# Reading a Designed Interface: A Minibinder Against a Neisseria FG-GAP Repeat Protein

The target is an FG-GAP repeat protein from Neisseria, possibly one domain of it.

Target sequence: MKTTAFAAFLLSAPLLAQAAPLPEAVAHELDVLASVCRLSGGRPYGFRHAVEKADLNGDGIDDYMLDDGEFQCYGGSGIFGSRKGGGVTVFIGLPEGGAEKSFFHGAFGSKLDYAGRQAKAYIGVAGTLCGQTHEEEKRNGYEKCSRPLKWNAQARRFEIDMTVKRAPWY

Starting binder, a minibinder of 69 residues: MEKVEDNAYKLDLGENEYGLPKFLRIIPSGDDVYIFEMDRDENGNLYVKQKIPITDPEDVEKVLKILKS

The predicted pose of the binder on its target:
Amino acid sequence: MKTTAFAAFLLSAPLLAQAAPLPEAVAHELDVLASVCRLSGGRPYGFRHAVEKADLNGDGIDDYMLDDGEFQCYGGSGIFGSRKGGGVTVFIGLPEGGAEKSFFHGAFGSKLDYAGRQAKAYIGVAGTLCGQTHEEEKRNGYEKCSRPLKWNAQARRFEIDMTVKRAPWY
Amino acid sequence: MEKVEDNAYKLDLGENEYGLPKFLRIIPSGDDVYIFEMDRDENGNLYVKQKIPITDPEDVEKVLKILKS
């Protein structure tokens, strides 16, 4: 939510000065979600909540993970949170400032794990990404699972790491 | 194709399995075009079924040409 100073006692210039602006690429993506929210009869609210900031590719520069399902749309709750709905977008931070989109995939949600030397991103996915055949999906419905993202430095992209043991999505 | 606000378009896709309307929202933004497949659950709640970002400049140009026709 971009706010100018509102309410006399909450003219929070220090709060605005304390919050670093999101890179243009990230803000642009959030504006698209806000547009979908408004066009669907909702009111966008607290949109920065949808963005996590961490070093995801190990270069010491903060990256950005946008989880559409965490985008708040008052009067349209859940519009982005379905299995087939929105997704997760990752932007790598650049040495000179700004960010570059390096991943998108449909997802139920995301998590960051800070236990290692750098944050590790996981996304909630389903179906063939969880080992189902298409016929198992049709017969049994979609199974959900958790998959980590892996940085491919050569391609400058994140990829869903299918080489690790899947975990349940809760 | 219906333009429903500045730089936003709606394309009707008929009805889903529940007999409820489904459609695309198409949003050009910056250098990209975003296509959202909008659907309704059995209770009639609107949701994004699929988000398709189009980022290849040649594909963006083709989509923009279609939107203007």
């Amino acid at each position: 939510m971009k706010t100018t100073a509102f309410a006399a006692f909450l003219l929070s210039a220090p709060l605005l000065a304390q919050a670093a602006p999101l890179p243009e690429a990230v803000a642009h993506e959030l504006d698209v979600l806000a547009s979908v929210c408004r066009l669907s009869g909702g009111r966008p609210y607290g949109f920065r909540h949808a963005v996590e900031k961490a070093d995801l590719n190990g270069d010491g520069i903060d990256d950005y993970m946008l989880d559409d399902g965490e985008f708040q749309c008052y009067g349209g709750s859940g519009i982005f949170g379905s299995r087939k709905g929105g997704g997760v977008t990752v932007f790598i931070g650049l040495p000179e400032g700004g960010a570059e989109k390096s991943f998108f995939h449909g997802a139920f949600g995301s998590k960051l794990d800070y236990a290692g030397r750098q944050a590790k991103a996981y996304i909630g996915v389903a179906g063939t990404l969880c080992g189902q055949t298409h016929e198992e999906e049709k017969r049994n419905g979609y199974e959900k699972c958790s998959r980590p993202l892996k940085w491919n430095a050569q391609a400058r992209r994140f990829e869903i790491d299918m080489t690790v043991k899947r975990a349940p999505w809760y | 194709m219906e333009k429903v606000e500045d730089n936003a378009y709606k394309l009707d896709l008929g009805e889903n399995e529940y007999g409820l309307p489904k459609f695309l929202r198409i949003i050009p933004s910056g250098d990209d075009v975003y296509i959202f497949e909008m659907d309704r659950d059995e209770n009639g709640n609107l949701y994004v079924k699929q988000k398709i970002p189009i980022t290849d400049p040649e594909d963006v140009e083709k989509v923009l040409k279609i939107l203007k026709s």

Every structure and every outcome below was computed: each change was judged by how a structure prediction model rated the interface with and without it, and nothing was measured.

## Step 1: Y47W + K51Y

Both changes fell on the binder's strand 5, and together they were expected to make a much weaker binder. In the starting design, the reference here, Y47 packed against target residues I79 and S82. K51 formed salt bridges with target E29 and D68 and lay against F104. The model could not place the variant reliably, so its new contacts are unknown. One likely factor is that tyrosine has no positive charge to offer the two target acids. The reference stayed as it was.

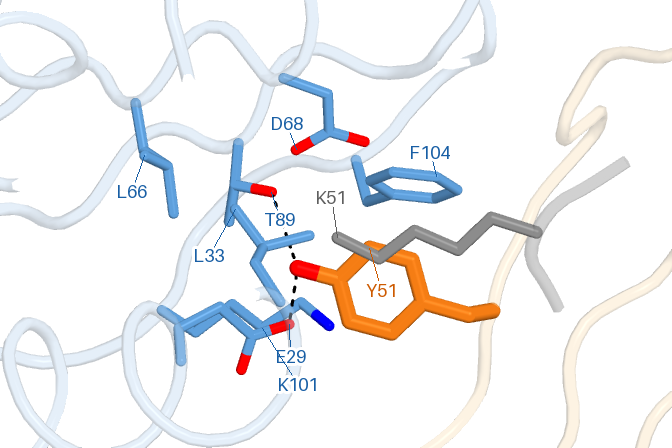
Close-up of K51Y, with the old side chain in gray, the new one in orange and target residues, including E29, D68 and F104, in blue. These views use one predicted model apiece and draw its polar contacts as dashes; the discussion ignores those that don't recur across predictions.

## Step 2: I27S + K51N

This pair, too, was expected to be a much weaker binder. I27, on strand 3, had packed against V32 on a target helix, while K51 held the salt bridges just described. Again the variant had no dependable predicted pose. Both swaps plausibly cost something: serine is small and polar where isoleucine was greasy, and asparagine is neutral where lysine was charged. The reference was kept.

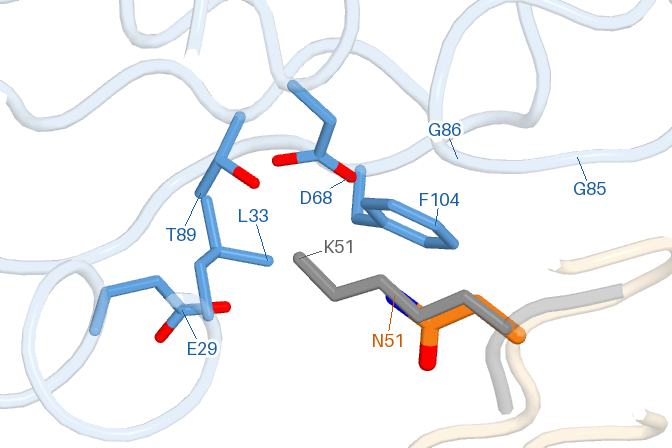
Close-up of K51N, laid onto the earlier design's pose, near target residues E29, D68 and F104.

## Step 3: E37D + L46P

With these two changes the design was expected to be a stronger binder, and both were carried into a new reference. Residue 37, on strand 4, had no steady contact with the target before or after. Residue 46, on strand 5, packed against the target's S40 both as leucine and as proline. The contacts therefore do not explain the gain. Proline's rigidity may have helped, but the pair was never split.

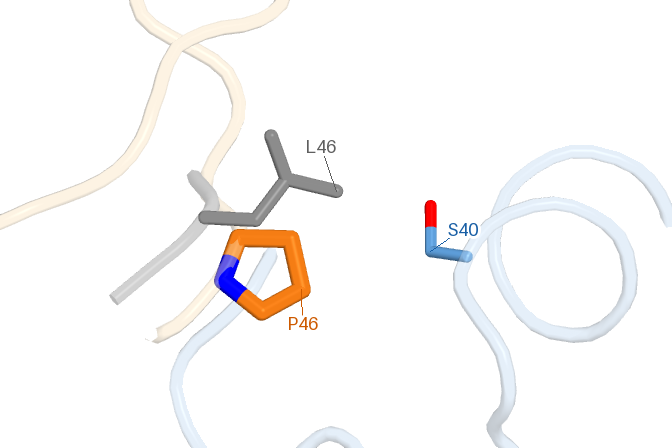
Close-up of L46P beside target residue S40.

## Step 4: Y47F + I54T

The prediction was a weaker binder, and the reference did not change. Y47 had only grazed target G78 and I79; as phenylalanine it packed on K84 instead. Residue 54, also on strand 5, had no steady contact in either form. Elsewhere, binder E5 lost its salt bridge with target R38. That lost charge pairing may account for some of the drop, though which change disturbed it is unclear.

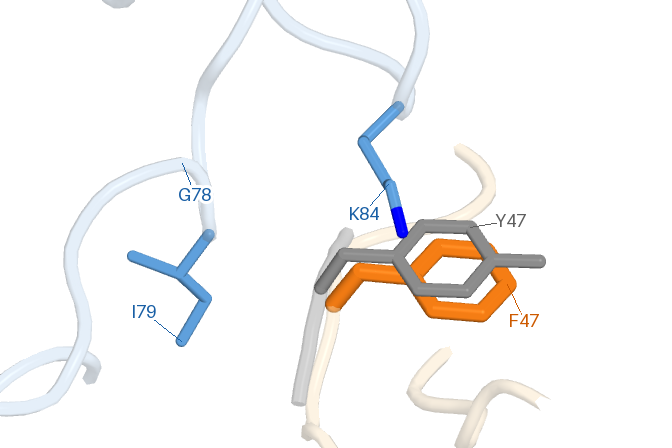
Close-up of Y47F, with target residues G78, I79 and K84.

## Step 5: P46L + K49N

Here leucine returned to position 46 while K49, its neighbor on strand 5, became asparagine. The result was expected to be a weaker binder. Leucine packed on S40 just as proline had, and N49 gained a backbone-to-backbone hydrogen bond with target G85, where lysine had only brushed K84 and G85. An added hydrogen bond did not rescue the pair, and the contacts give no clear reason. P46 and K49 stayed in the reference.

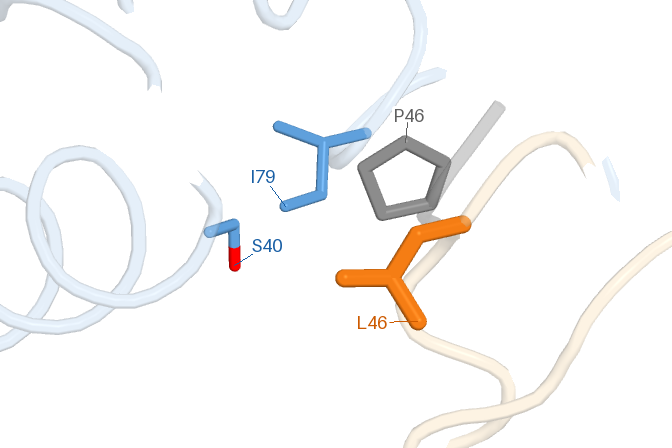
Close-up of P46L, with target residues S40 and I79.

## Step 6: R25A + K49E

This combination was expected to be a stronger binder, and it became the new reference. On strand 3, R25 had packed on target L39, which A25 only skimmed; nearby, binder F23 now packed on L39. On strand 5, residue 49 stayed in light contact with the K84 and G85 loop, but its charge flipped. A negative side chain near the target's positive K84 probably suits that spot better than a positive one. Other contacts moved too: S29 gained a hydrogen bond to E29, F36 reached F80, and K51 lost its salt bridge with E29. The credit belongs to the pair.

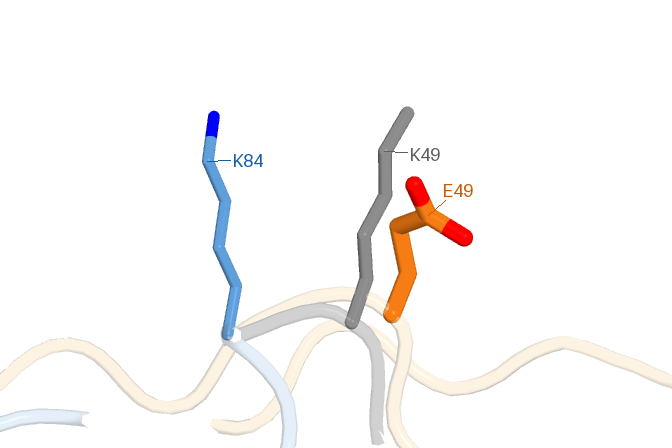
Close-up of K49E near target residue K84.

## Step 7: R40H + P46V

A weaker binder was expected, so R40 and P46 remained. The side chain of R40, on strand 4, had hydrogen-bonded to the backbone of target S40; H40 made no steady contact. P46 had by now packed on S40, G76 and I79, and valine kept all but G76. The lost hydrogen bond is a reasonable suspect, even though I27 picked up extra packing on S35 and V36.

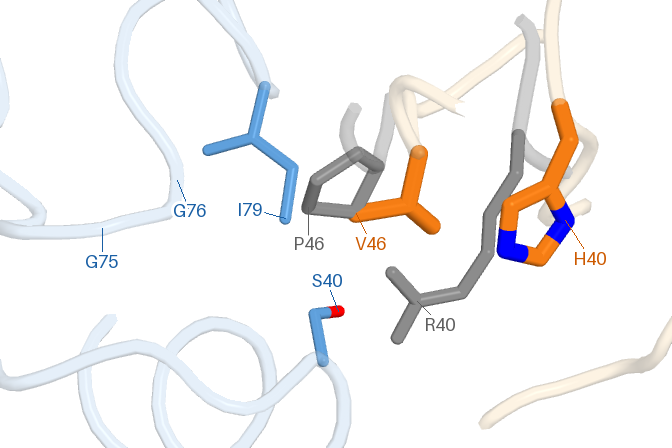
Close-up of P46V and R40H, with target residues S40, G75, G76 and I79.

## Step 8: Y9W + K10Q

Both residues sit on strand 2, at the margin of the interface, and changing them was expected to give a stronger binder. They were carried forward into a new reference. Neither Y9 nor W9 had a steady target contact, and Q10 merely touched L39, which K10 had not. So small a contact hardly explains the gain, and the cause stays open.

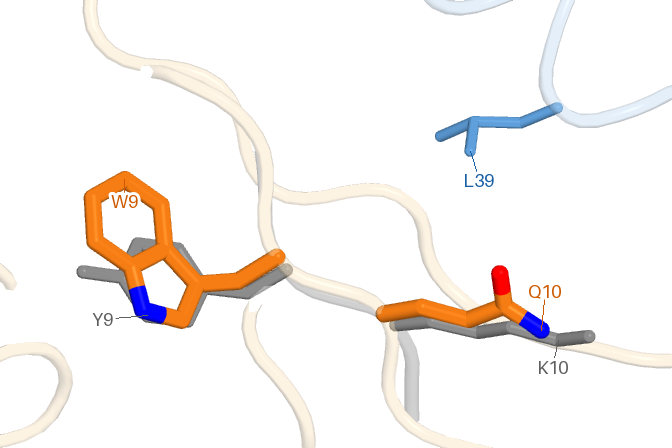
Close-up of K10Q and Y9W, with target residue L39.

## Step 9: I27W + E49Q

The model expected a much weaker binder, and the reference held. W27 touched more of the target than I27 had, packing on V32, S35 and V36. Meanwhile E5, on strand 1, lost its hydrogen bond and packing with S35 and its salt bridge with R38. Tryptophan's bulk may have been too much for this place, a reminder that more contact is not always better. Q49 kept the same light touch on K84 and G85, but without the negative charge.

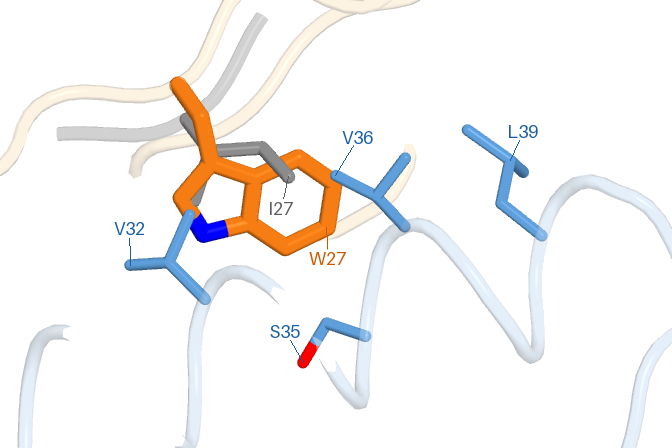
Close-up of I27W, with target residues V32, S35, V36 and L39.

## Step 10: E5R + E49H

These two changes were expected to produce a much weaker binder, and neither was kept. E5 had bonded to S35 and paired its negative charge with the target's R38. R5 put a second positive charge close to R38, and repulsion between them is the likeliest problem. H49 gained a backbone-to-backbone hydrogen bond with G85, which evidently did not compensate in the prediction.

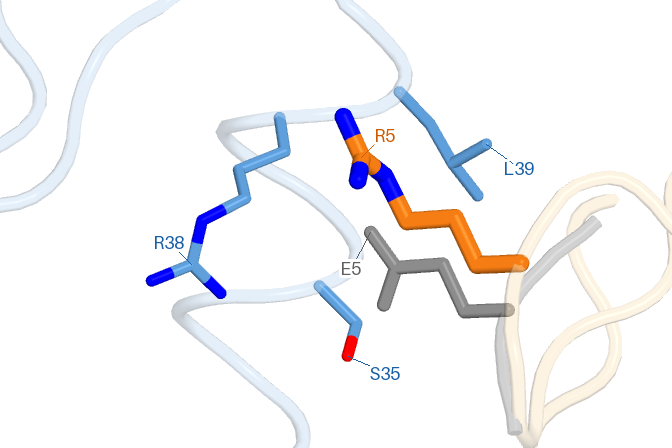
Close-up of E5R, with target residues S35, R38 and L39.

## Step 11: A25S + D32P

Much weaker binding was predicted, and the reference stood. S25 skimmed L39 just as A25 had. D32, on strand 4, was a different matter: its salt bridge with target K101 disappeared, and P32 only grazed that lysine. Proline carries no charge to pair with K101, which probably hurt. New salt bridges from E49 to K84 and from K51 to E29 did not make up for it, and E5 lost its contacts with S35.

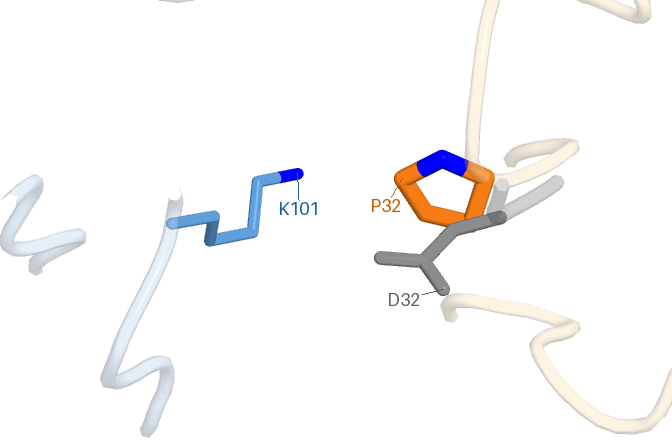
Close-up of D32P beside target residue K101.

## Step 12: E5P + P46Y

This variant was expected to be a much weaker binder, so E5 and P46 stayed. The model gave it no trustworthy pose, and the new contacts cannot be read. What was at stake is known: E5 held S35 and R38, and P46 packed on S40, G76 and I79. Proline at position 5 could not have kept the charge pairing with R38.

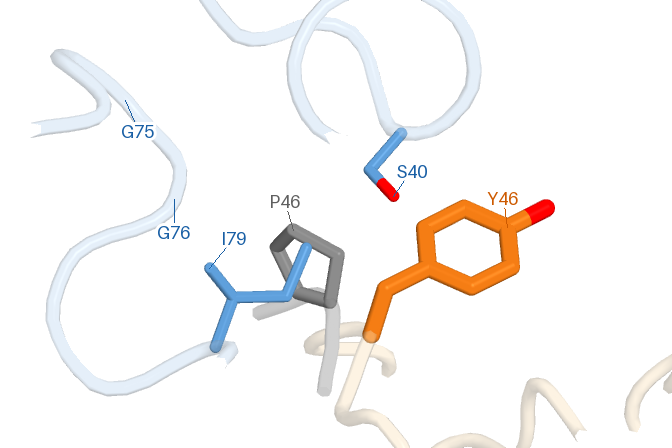
Close-up of P46Y, with target residues S40, G75, G76 and I79.

## Step 13: I27L + F36L

Two leucines on neighboring strands were expected to make a much weaker binder, and the reference did not move. F36, on strand 4, had packed on V32, L33, V36 and F80; L36 kept only V36. L27 lightly touched V32, S35 and V36, where I27 had packed firmly on V32. Leucine is smaller than phenylalanine and lacks its ring, which may explain the lost packing at position 36.

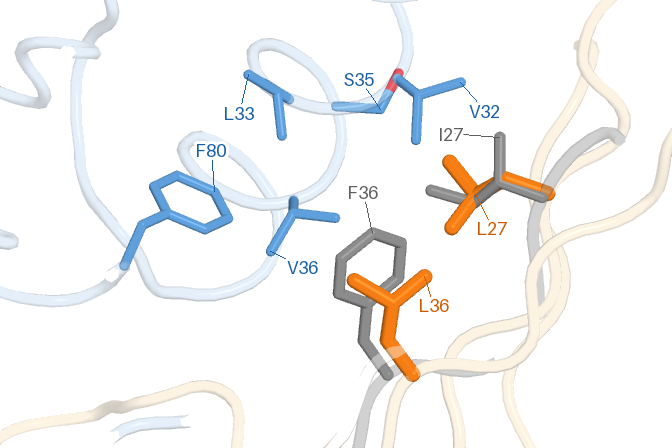
Close-up of F36L and I27L, with target residues V32, L33, S35, V36 and F80.

## Step 14: M38Y + Y47I

Once more a much weaker binder was expected, and both original residues stayed. M38, on strand 4, had packed on V36 and I79, two greasy target residues. Y38 packed on S40 instead. I47 grazed I79 much as Y47 had. Giving up greasy contacts for a polar neighbor is a plausible cost, though the two changes were not separated.

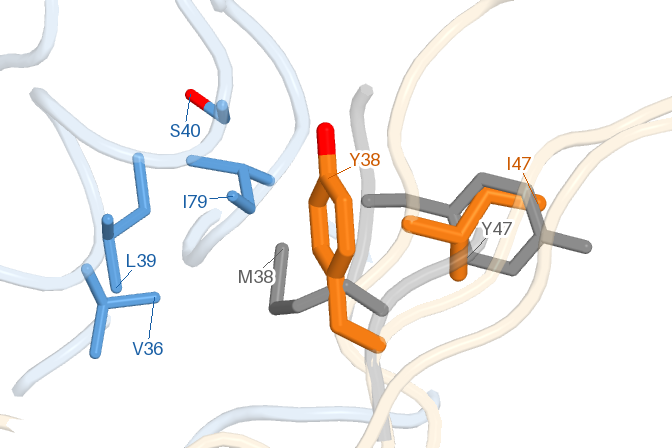
Close-up of M38Y and Y47I, with target residues V36, L39, S40 and I79.

## Step 15: S29Y + P46R

The pair was expected to be a much weaker binder, and was dropped. S29, on strand 3, had hydrogen-bonded to target E29. Y29 instead packed on the target's H28, D31 and V32 and bonded to D31. R46 gained a hydrogen bond to the backbone of L39 but lost the packing on G76 and I79. D32 also lost its salt bridge with K101, perhaps because the larger tyrosine disturbed its surroundings.

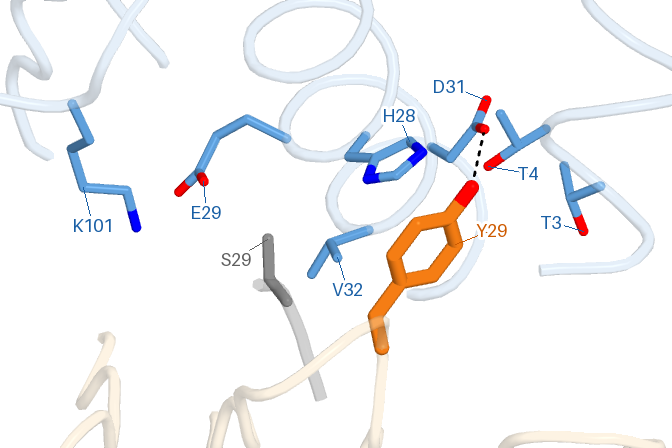
Close-up of S29Y, with target residues including H28, E29, D31, V32 and K101.

## Step 16: E5V + V48A

A much weaker binder was expected here as well, and the reference was unchanged. V5 only skimmed L39 and gave up every bond to S35 and R38. On strand 5, A48 kept its backbone pairing with I79 and its packing on F80 and G85, but no longer packed on I79. The lost charge at position 5 is the plainer explanation; the smaller side chain at 48 may have added to it.

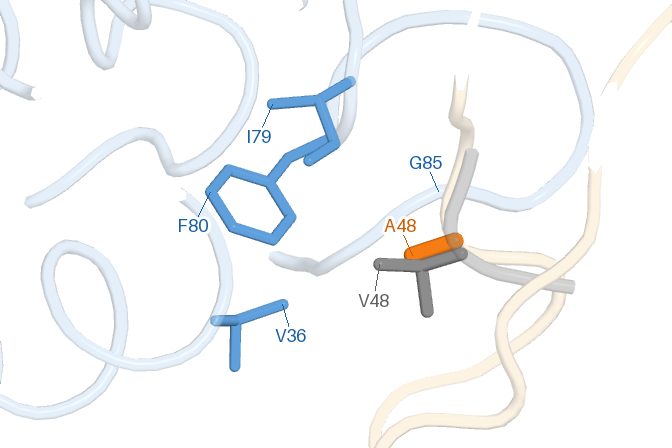
Close-up of V48A, with target residues V36, I79, F80 and G85.

## Step 17: S29H + Q50D

Despite a fuller set of contacts, this variant was expected to be a much weaker binder and was not kept. H29 packed on target H28, E29 and V32 and still hydrogen-bonded to E29. On strand 5, D50 packed on K84, which Q50 had barely met. The contacts do not show why the prediction fell.

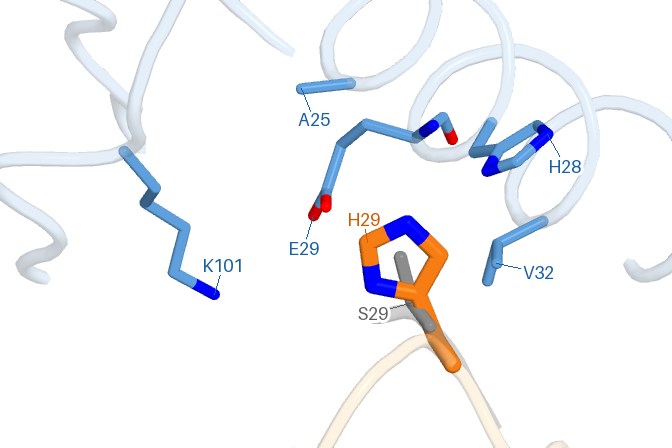
Close-up of S29H, with target residues H28, E29, V32 and K101.

## Step 18: R40M + P46S

This was expected to be a weaker binder, leaving R40 and P46 in place. M40 cannot form the hydrogen bond that R40 made to the backbone of S40, and it found no steady contact of its own. S46 lightly touched S40 and I79, where proline had packed on both and on G76. Either loss could have contributed.

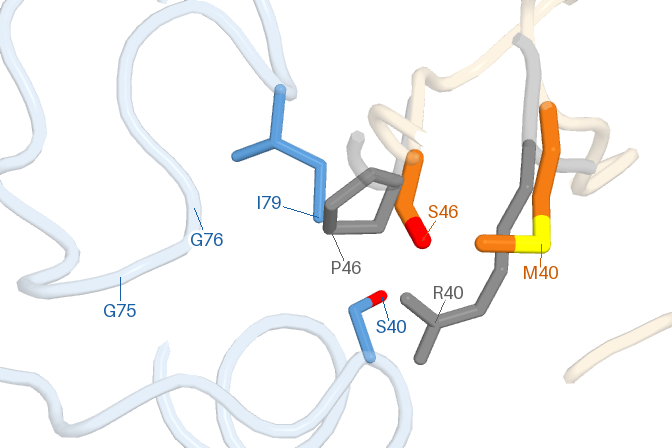
Close-up of P46S and R40M, with target residues S40, G75, G76 and I79.

## The final design

The best design overall was the reference set at step 8, carrying E37D, L46P, R25A, K49E, Y9W and K10Q. It was expected to be a much stronger binder than the starting design.

Final binder: MEKVEDNAWQLDLGENEYGLPKFLAIIPSGDDVYIFDMDRDENGNPYVEQKIPITDPEDVEKVLKILKS

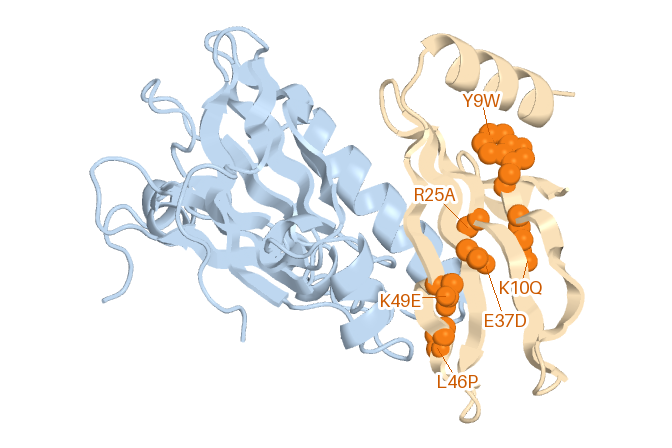
The whole final complex, with the target in pale blue, the binder in pale orange, and side chains that differ from the start as orange spheres.

## What this target wants from a binder

The predictions favor matching charge at the edges of the interface. An acid at position 5 faces target R38, and arginine, proline and valine there all fared much worse, though always beside another change. An acid at 32 suits K101, and a lysine at 51 suits D68. At 49, near K84, glutamate was the favored choice over lysine, asparagine, glutamine and histidine, again only in paired tests.

Between these charges the target offers a greasy helix face and loop, around V32, V36, I79 and F80. The predictions favor isoleucine at 27, phenylalanine at 36, methionine at 38 and valine at 48. Avoid a polar or oversized residue at 27, and be wary of trimming 36.

Fit matters as much as chemistry. Small S29 was preferred to tyrosine or histidine, and P46 to every replacement tried, while R40 earned its place by bonding to the backbone of S40. Extra contacts alone are a poor guide: several variants gained some and were still predicted to bind less well. Since every step changed two residues, these preferences are best treated as leads for single-change tests.